The binder covers a largely hydrophobic surface of sulfur reduction protein DsrE, where a helix bearing methionine, alanine and valine lies beside strands that contribute histidine, tyrosine and more valine. Threonines, an arginine and exposed backbone groups offer polar partners around it.

The target sequence is MPPGATRPPRRASRKTRTDGREADAMEKVTIVLHDPPYGTERVFNALRLAEALVSAGAAVRIFLYADSVVAAKKGHAPPRGFYNTAEMLAKLIGKGVEVRTCLTCTRARGLAQEDFIDGAVVGKTMDLARWVVEDGKVLVF

The starting design, a 63-residue minibinder with two helices joined by a loop, is SSKAMKAEMEQEFDEMVEMFTRENEEAKRNPGSKKKPYSDKEHQALIQKARNVLEESLYRMFG

Here is the predicted structure of the unmutated complex.
């Protein structure tokens, strides 16, 4: 650390210097997903991260592009013992996470608003752009 | 086709930029409003941040 710095970076202390709850309460995170719900683990792991972020007090919003829109579809019936992305999303929604699916991607897959679980709302790239402008962190999977 | 989907997403982004810019100009014209305007530099930085996210998404979707 260079000498003469009046404010050396205390990143952990800066994050918790005033009130750790304030830093957590103001942390806003947008998560953007692309992969199909199954066949890779990216969506599963991103939803686990979203859960952990919510537990840590972050405000989380999730935007689904491409095949990931299917993660929010009603009627998932994976094999017993396998994760269910629609159930994971429903739990997150119940905790106040906003979830939107790309309109263009939804239509391309023959889906519409009524095909999604309650609280998953069809949206546009405009909605994501607003979240990116508003949120301090954006994680793209 | 993937080109048509990409073009639609890019058009949606352009519409967002127009709307965001219009909202910011309205905020500048109404100094008593609750919405505080972004400076020109702040506005452009936020547009570029959103563009970078869209470009990453387009890359993941279409390569």
């Amino acid at each position: 650390m260079p000498p003469g710095a009046t404010r050396p970076p205390r990143r952990a202390s800066r994050k918790t210097r005033t009130d750790g709850r304030e830093a957590d309460a103001m942390e806003k995170v947008t998560i953007v997903l692309h992969d199909p719900p199954y066949g890779t683990e990216r969506v599963f792991n991103a939803l686990r991260l979203a859960e952990a972020l919510v537990s840590a007090g972050a405000a989380v919003r999730i935007f689904l592009y491409a095949d990931s829109v299917v993660a929010a579809k009603k009627g998932h019936a994976p094999p017993r013992g396998f994760y269910n992305t629609a159930e994971m999303l429903a739990k997150l929604i119940g905790k106040g996470v906003e979830v939107r699916t790309c309109l263009t991607c939804t239509r391309a897959r023959g889906l519409a608003q009524e095909d999604f679980i309650d609280g998953a709302v069809v949206g546009k790239t405009m909605d994501l752009a607003r979240w990116v402008v508003e949120d301090g962190k954006v994680l793209v999977f | 086709s993937s080109k048509a989907m990409k073009a639609e997403m890019e058009q949606e982004f352009d519409e967002m930029v127009e709307m965001f810019t219009r909202e910011n100009e309205e905020a500048k014209r109404n100094p008593g409003s609750k919405k505080k305007p972004y400076s020109d530099k702040e506005h452009q930085a936020l547009i570029q941040k959103a563009r970078n996210v869209l470009e990453e998404s387009l890359y993941r979707m279409f390569g």

Every structure and every effect on binding described here comes from a model's prediction of the interface, not from measurement. Each mutant is made from, and compared with, the parent sequence, meaning the best design up to that point.

What happens when the binder receives p.Tyr38Asp, p.Leu46Phe and p.Lys49Glu? Predicted binding is far weaker. In the parent sequence, Leu46 on the second helix rests against target Val133, which loop residue Tyr38 only grazes. Binder Lys49 lies against target Val132 and hydrogen bonds to the backbone of Val132 and Asp135. Glutamate cannot donate such bonds, a plausible cost, but the mutant cannot be placed reliably on the target and no single edit can be blamed.

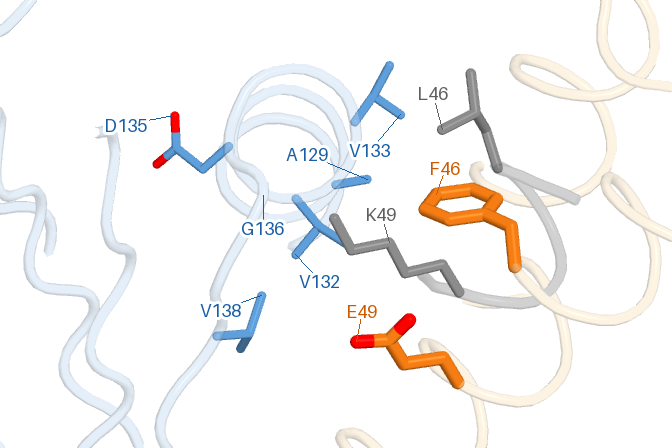
The edits p.Lys49Glu and p.Leu46Phe near target Val132, Val133 and Asp135, with old side chains gray, new ones orange and target residues blue. In every panel, a dashed line is a polar contact in that particular model; some don't hold up in repeat predictions, and the text doesn't count them.

How does p.Met16Ile fare together with p.Leu54Tyr? The pair is predicted to be tolerated, with no clear advantage, and is not kept. On the first helix, Met16 touches target Met126 and Ala129, whereas isoleucine touches Thr125 and Met126. On the second, the larger Tyr54 settles against target Tyr65 and Thr125, which leucine scarcely reaches. Binder Phe20 also packs more broadly, but Arg60 loses its hydrogen bond to the backbone of target Val140, so gains and losses may cancel.

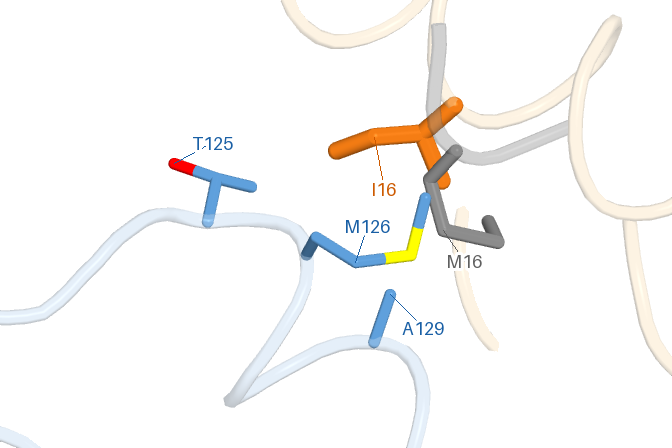
The edit p.Met16Ile beside target Thr125, Met126 and Ala129.

What is the effect of p.Met19Phe, p.Tyr38Phe and p.Leu46Tyr? This mutant underperforms in silico. Binder Phe19 keeps methionine's contacts with target Met126 and Arg130, Phe38 has no lasting target contact, and Tyr46 stays on target Val133 while adding a hydrogen bond to Asp135. However, binder Lys49 moves a backbone bond from target Asp135 to Gly136, Glu12 loses its bond to the target's Thr125 backbone, and Val53 leaves target Val138. The added bulk may disturb the fit elsewhere.

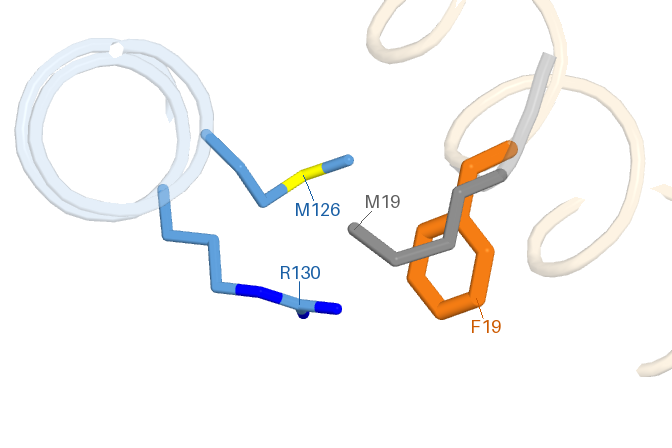
The edit p.Met19Phe with target Met126 and Arg130.

How does the design respond to p.Glu12Trp and p.Val53Gln? Together they are predicted to be severely damaging, and no dependable complex emerges. In the parent sequence, Glu12 on the first helix hydrogen bonds to target Thr104 and Thr125, while Val53 on the second sits against target Val132 and Val138. Tryptophan cannot accept hydrogen bonds as a carboxylate does, and glutamine brings a polar amide to a greasy patch, so either could be responsible.

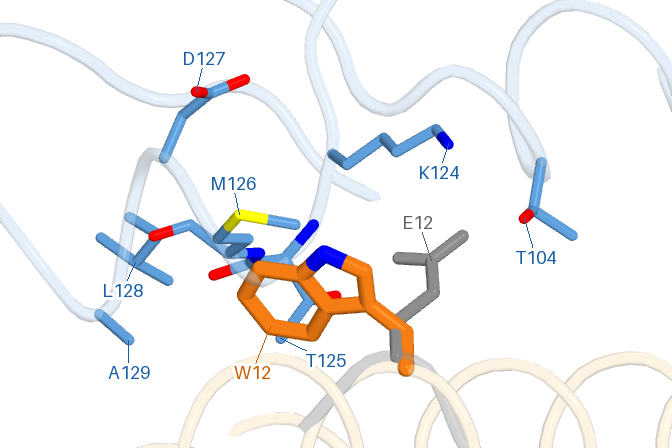
The edit p.Glu12Trp, overlaid on the parent's pose, near target Thr104, Lys124 and Thr125.

What follows from combining p.Ser57Ile with p.Arg60Ala? Predicted binding is weaker. Both positions lie late in the binder's second helix. Ser57 hydrogen bonds to target His34, a bond that isoleucine gives up while packing against target Val32 and Tyr65. Binder Ala60 still touches target His34 but lacks arginine's reach to Val140 and Phe141. The new hydrophobic contact apparently does not repay these losses.

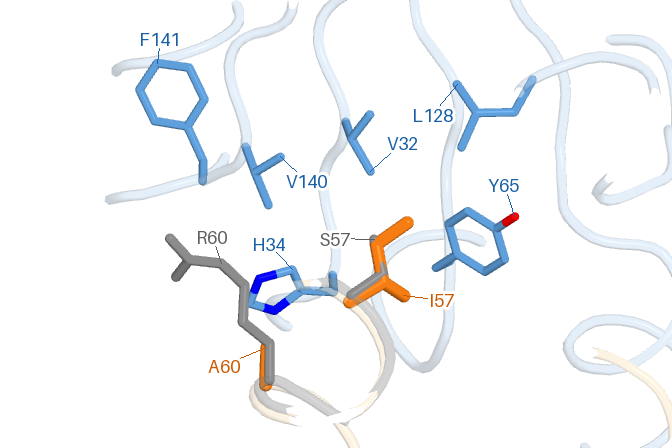
The edits p.Ser57Ile and p.Arg60Ala among target Val32, His34, Tyr65, Val140 and Phe141.

Where do p.Glu8Thr, p.Lys49Phe and p.Met61Tyr leave the design? It underperforms by a wide margin in silico, with a placement too uncertain to interpret. In the parent sequence, Glu8 hydrogen bonds to target Thr104, and Met61 nestles against target His34, Tyr65 and Ala66. Threonine may be too short and tyrosine too rigid for these roles, while a phenylalanine side chain cannot reproduce Lys49's bonds to the target backbone.

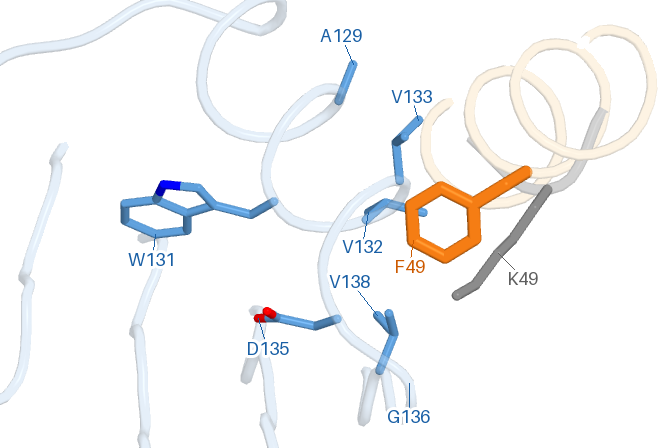
The edit p.Lys49Phe, overlaid on the parent's pose, near target Val132, Asp135 and Gly136.

What do p.Ala50Tyr, p.Val53Tyr and p.Met61Val do? They make predicted binding much weaker, and the model finds no convincing bound arrangement. Binder Ala50 and Val53 are small residues, about a turn apart, that both face target Val132. Tyrosines here could hold the second helix away from the surface, and the shorter valine could lose some of Met61's packing around target Tyr65.

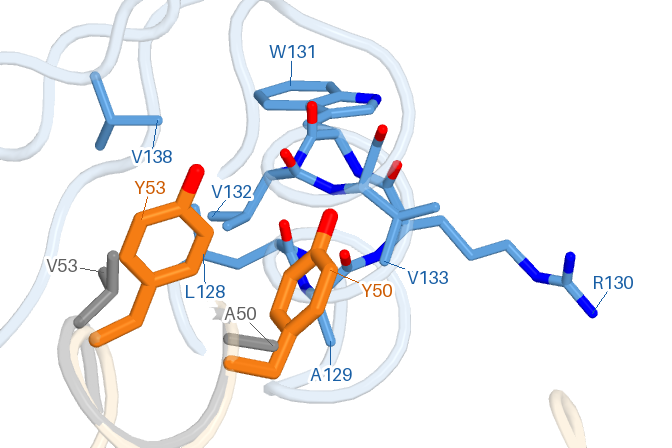
The edits p.Val53Tyr and p.Ala50Tyr, overlaid on the parent's pose, near target Ala129, Val132 and Val138.

How does a mutant carrying p.Leu54Ser, p.Ser57Thr and p.Met61Phe compare? The combination is predicted to be highly damaging, and its contacts cannot be assigned reliably. In the parent sequence, Leu54 only brushes target Tyr65 and Thr125, while Ser57 and Met61 both meet target His34 and Tyr65. Threonine retains a hydroxyl, but its branch, like phenylalanine's ring, may crowd this corner. Serine also favors a helix less than leucine does.

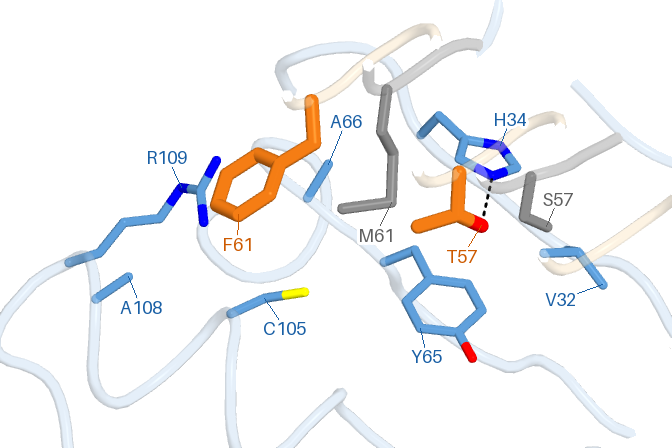
The edits p.Ser57Thr and p.Met61Phe around target His34, Tyr65 and Ala66.

What comes of p.Phe20Tyr with p.Arg60Val? The mutant greatly underperforms in silico, so the starting design remains the parent sequence. There, Phe20 leans on target Val133, and Arg60 extends along target His34, Val140 and Phe141. An added hydroxyl may suit the first site poorly, and valine is probably too short for the second, though no trustworthy complex is available to check either idea.

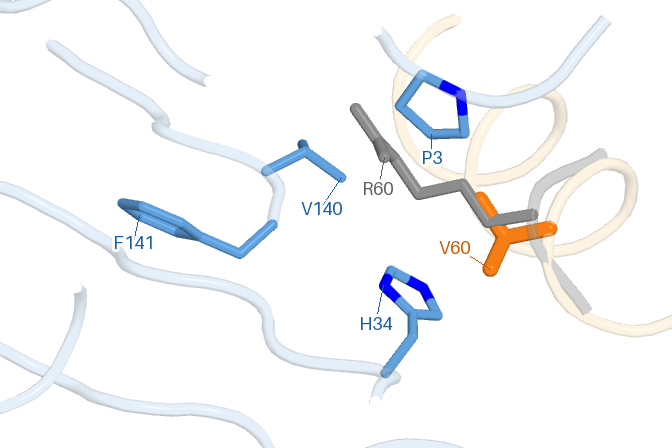
The edit p.Arg60Val near target His34, Val140 and Phe141.

What changes with p.Met19Glu and p.Arg60Lys? Predicted binding is stronger, and this mutant becomes the parent sequence. Binder position 19 trades packing against target Met126 and Arg130 for a salt bridge to Arg130, which already pairs with binder Glu23. Lys60 keeps the contacts with target His34, Val140 and Phe141. It loses the backbone bond to Val140, but also the close approach to the like-charged target Arg42. Better charge matching is a likely explanation, although neither edit is tested alone.

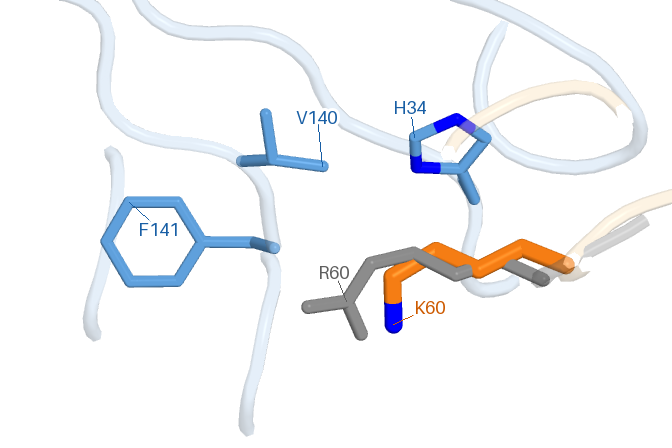
The edit p.Arg60Lys near target His34, Val140 and Phe141.

How do p.Glu23Asp and p.Leu46Phe affect this parent sequence? They are predicted to be very damaging. Aspartate keeps the charge at binder position 23 but is one carbon shorter, and the salt bridge to target Arg130 disappears. Phe46 touches target Val133 just as leucine does, finding no new partner. Farther away, binder Glu8 loses its bond to target Thr104. Reach may matter as much as charge here, though the added ring could also contribute.

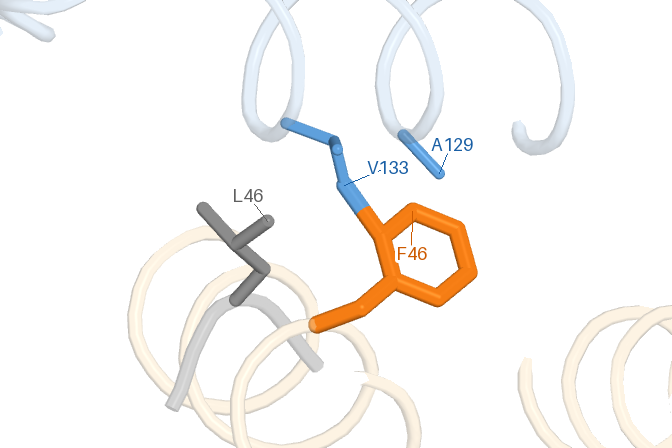
The edit p.Leu46Phe beside target Ala129 and Val133.

What results from p.Glu10Ile, p.Met16Phe and p.Ser33Tyr? The mutant far outperforms the parent sequence in silico, and all three edits are carried forward. Binder Phe16 retains methionine's contacts with target Met126 and Ala129 and extends to Arg130 and Val133, while Leu54 now packs against target Thr125. Neither Ile10 in the first helix nor Tyr33 in the loop touches the target consistently. A broad ring covering the target helix is the most visible explanation, but indirect effects of the other edits remain possible.

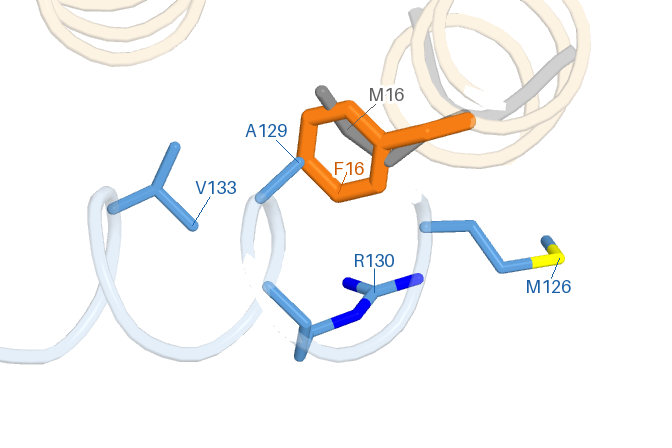
The edit p.Met16Phe with target Met126, Ala129, Arg130 and Val133.

How does p.Val53Tyr behave alongside p.Lys60Ser? Predicted binding is far weaker. Binder Tyr53 keeps valine's contacts with target Val132 and Val138 and adds Val140, whereas Ser60 retains target His34 but loses Val140 and Phe141. Touching more residues need not mean fitting better: the ring may be too large, the serine too short, or both.

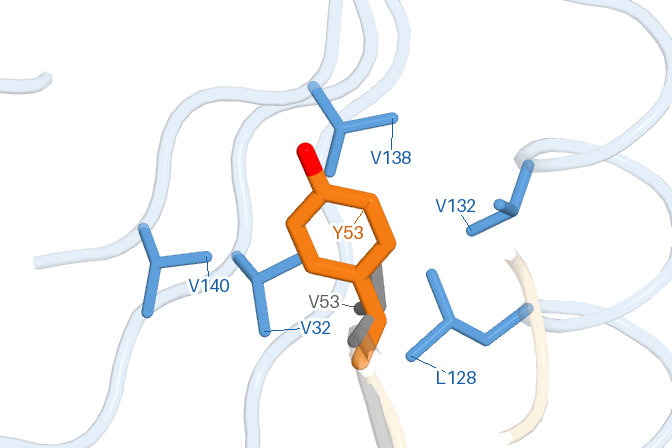
The edit p.Val53Tyr among target Val132, Val138 and Val140.

What happens with p.Glu15Trp, p.Tyr38Gly and p.Leu46Trp? In silico, this mutant underperforms. Binder Trp15 packs against target Met126, which glutamate hardly reaches, and Trp46 remains on target Val133. Gly38 gives up tyrosine's faint contact with that valine, and binder Lys49 shifts a backbone bond from target Asp135 to Gly136. These contacts do not clearly explain the decline, though glycine might loosen the loop.

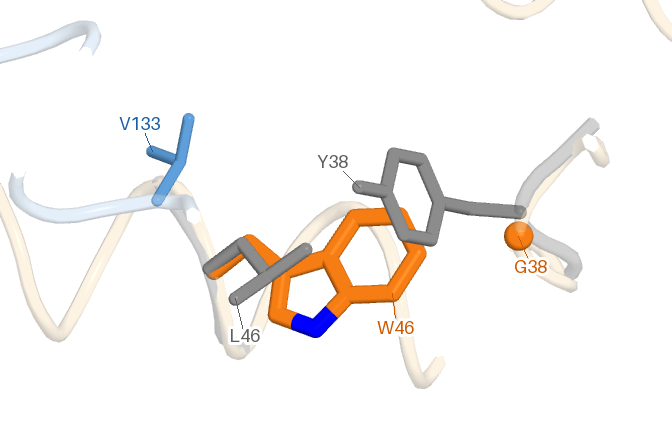
The edits p.Leu46Trp and p.Tyr38Gly beside target Val133.

What is the outcome of p.Met9Asn, p.Glu19Leu and p.Met61Leu? The set is predicted to be strongly damaging. Binder Met9 packs against target Tyr65 and Thr104, whereas asparagine hydrogen bonds to Thr104 and Thr125, and binder Glu8 loses its own bond to Thr104. Leu19 forfeits the salt bridge to target Arg130, and Leu61 keeps target Ala66 but exchanges Tyr65 for Cys105. The new hydrogen bonds seem poor compensation for a lost charge pair and reduced packing around target Tyr65.

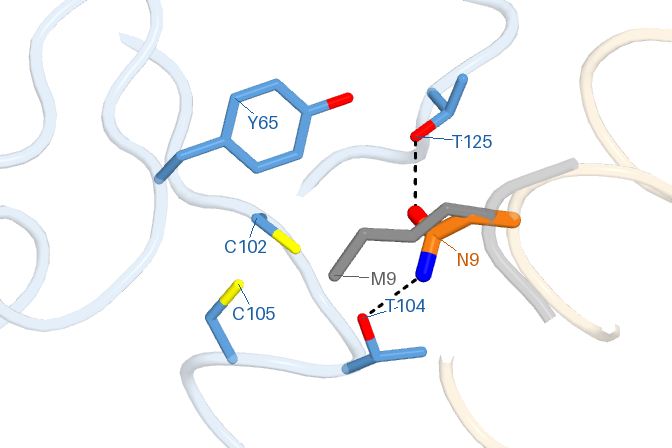
The edit p.Met9Asn near target Tyr65, Thr104 and Thr125.

How does the binder fare with p.Phe16Leu, p.Lys35Gly and p.Lys60Leu? Its predicted binding is much weaker, and its position on the target is unresolved. Leucine probably covers less of the target helix from Met126 to Val133 than Phe16 does, and it lacks the length and charge of Lys60 beside target Val140 and Phe141. Binder Lys35 only skims target Glu134, so any effect of glycine may come through loop flexibility.

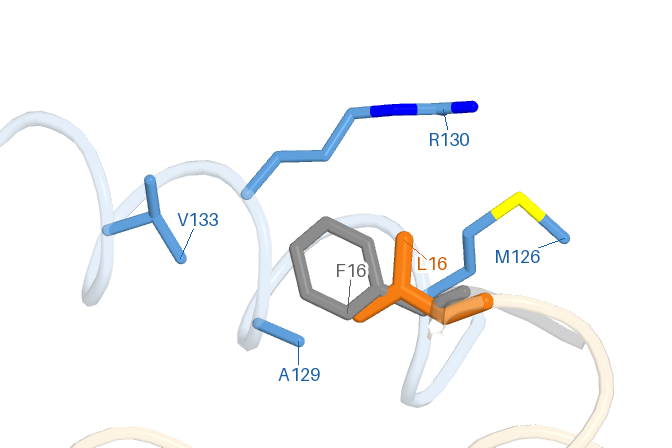
The edit p.Phe16Leu with target Met126, Ala129, Arg130 and Val133.

What do p.Lys3Arg, p.Lys41Ala and p.Lys60Arg bring? Predicted binding is essentially unchanged, and the parent sequence stays. Binder positions 3 and 41 make no persistent target contact before or after. Arg60 meets target His34, Val140 and Phe141 as lysine does, and again approaches target Arg42. That repulsion therefore seems mild, which suggests, without isolating it, that p.Met19Glu matters more than p.Arg60Lys in their shared gain.

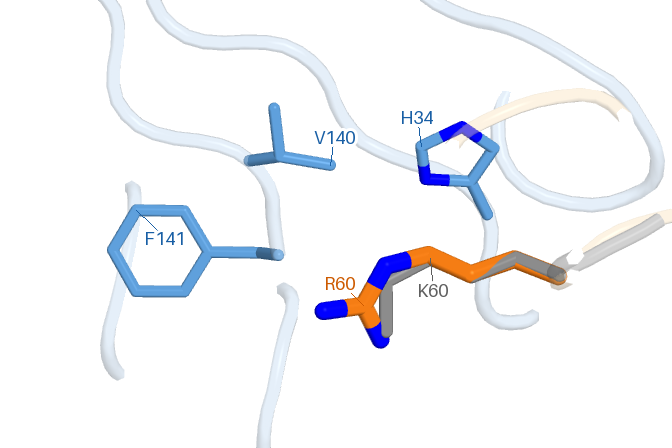
The edit p.Lys60Arg near target His34, Val140 and Phe141.

The best design overall carries p.Glu10Ile, p.Met16Phe, p.Met19Glu, p.Ser33Tyr and p.Arg60Lys, and its predicted binding is far stronger than that of the starting design, with a confidently modelled interface.

Its sequence is SSKAMKAEMIQEFDEFVEEFTRENEEAKRNPGYKKKPYSDKEHQALIQKARNVLEESLYKMFG

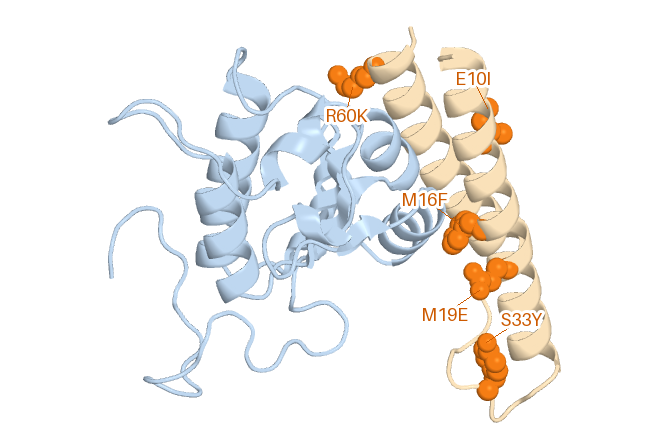
The whole final complex, with the target pale blue, the binder pale orange and side chains that differ from the start as orange spheres.

Because every mutant combines edits, the preferences of individual positions are inferences. On the binder's first helix, the predictions favor phenylalanine at 16 across the target helix from Met126 to Val133, supported by Phe13 and Phe20. They also favor glutamates at 19 and 23, long enough to pair with target Arg130, and at 8 and 12, to hydrogen bond with target Thr104 and Thr125.

On the second helix, they favor compact hydrophobic residues at 50 and 53 against target Val132, leucine at 46 against target Val133, and lysine at 49 to donate hydrogen bonds to the target backbone. Serine suits binder position 57 beside target His34, while 60 does best with a long lysine or arginine reaching target Val140 and Phe141. Flexible methionines at 9 and 61, one from each binder helix, cover target Tyr65.

The predictions argue against aromatic rings at binder positions 46, 50 and 53, shorter side chains at 23 and 60, and replacing Glu12, Lys49, Ser57 or Met61. Overall, they favor close hydrophobic packing with bulk only where there is room, bordered by polar side chains that can reach their partners.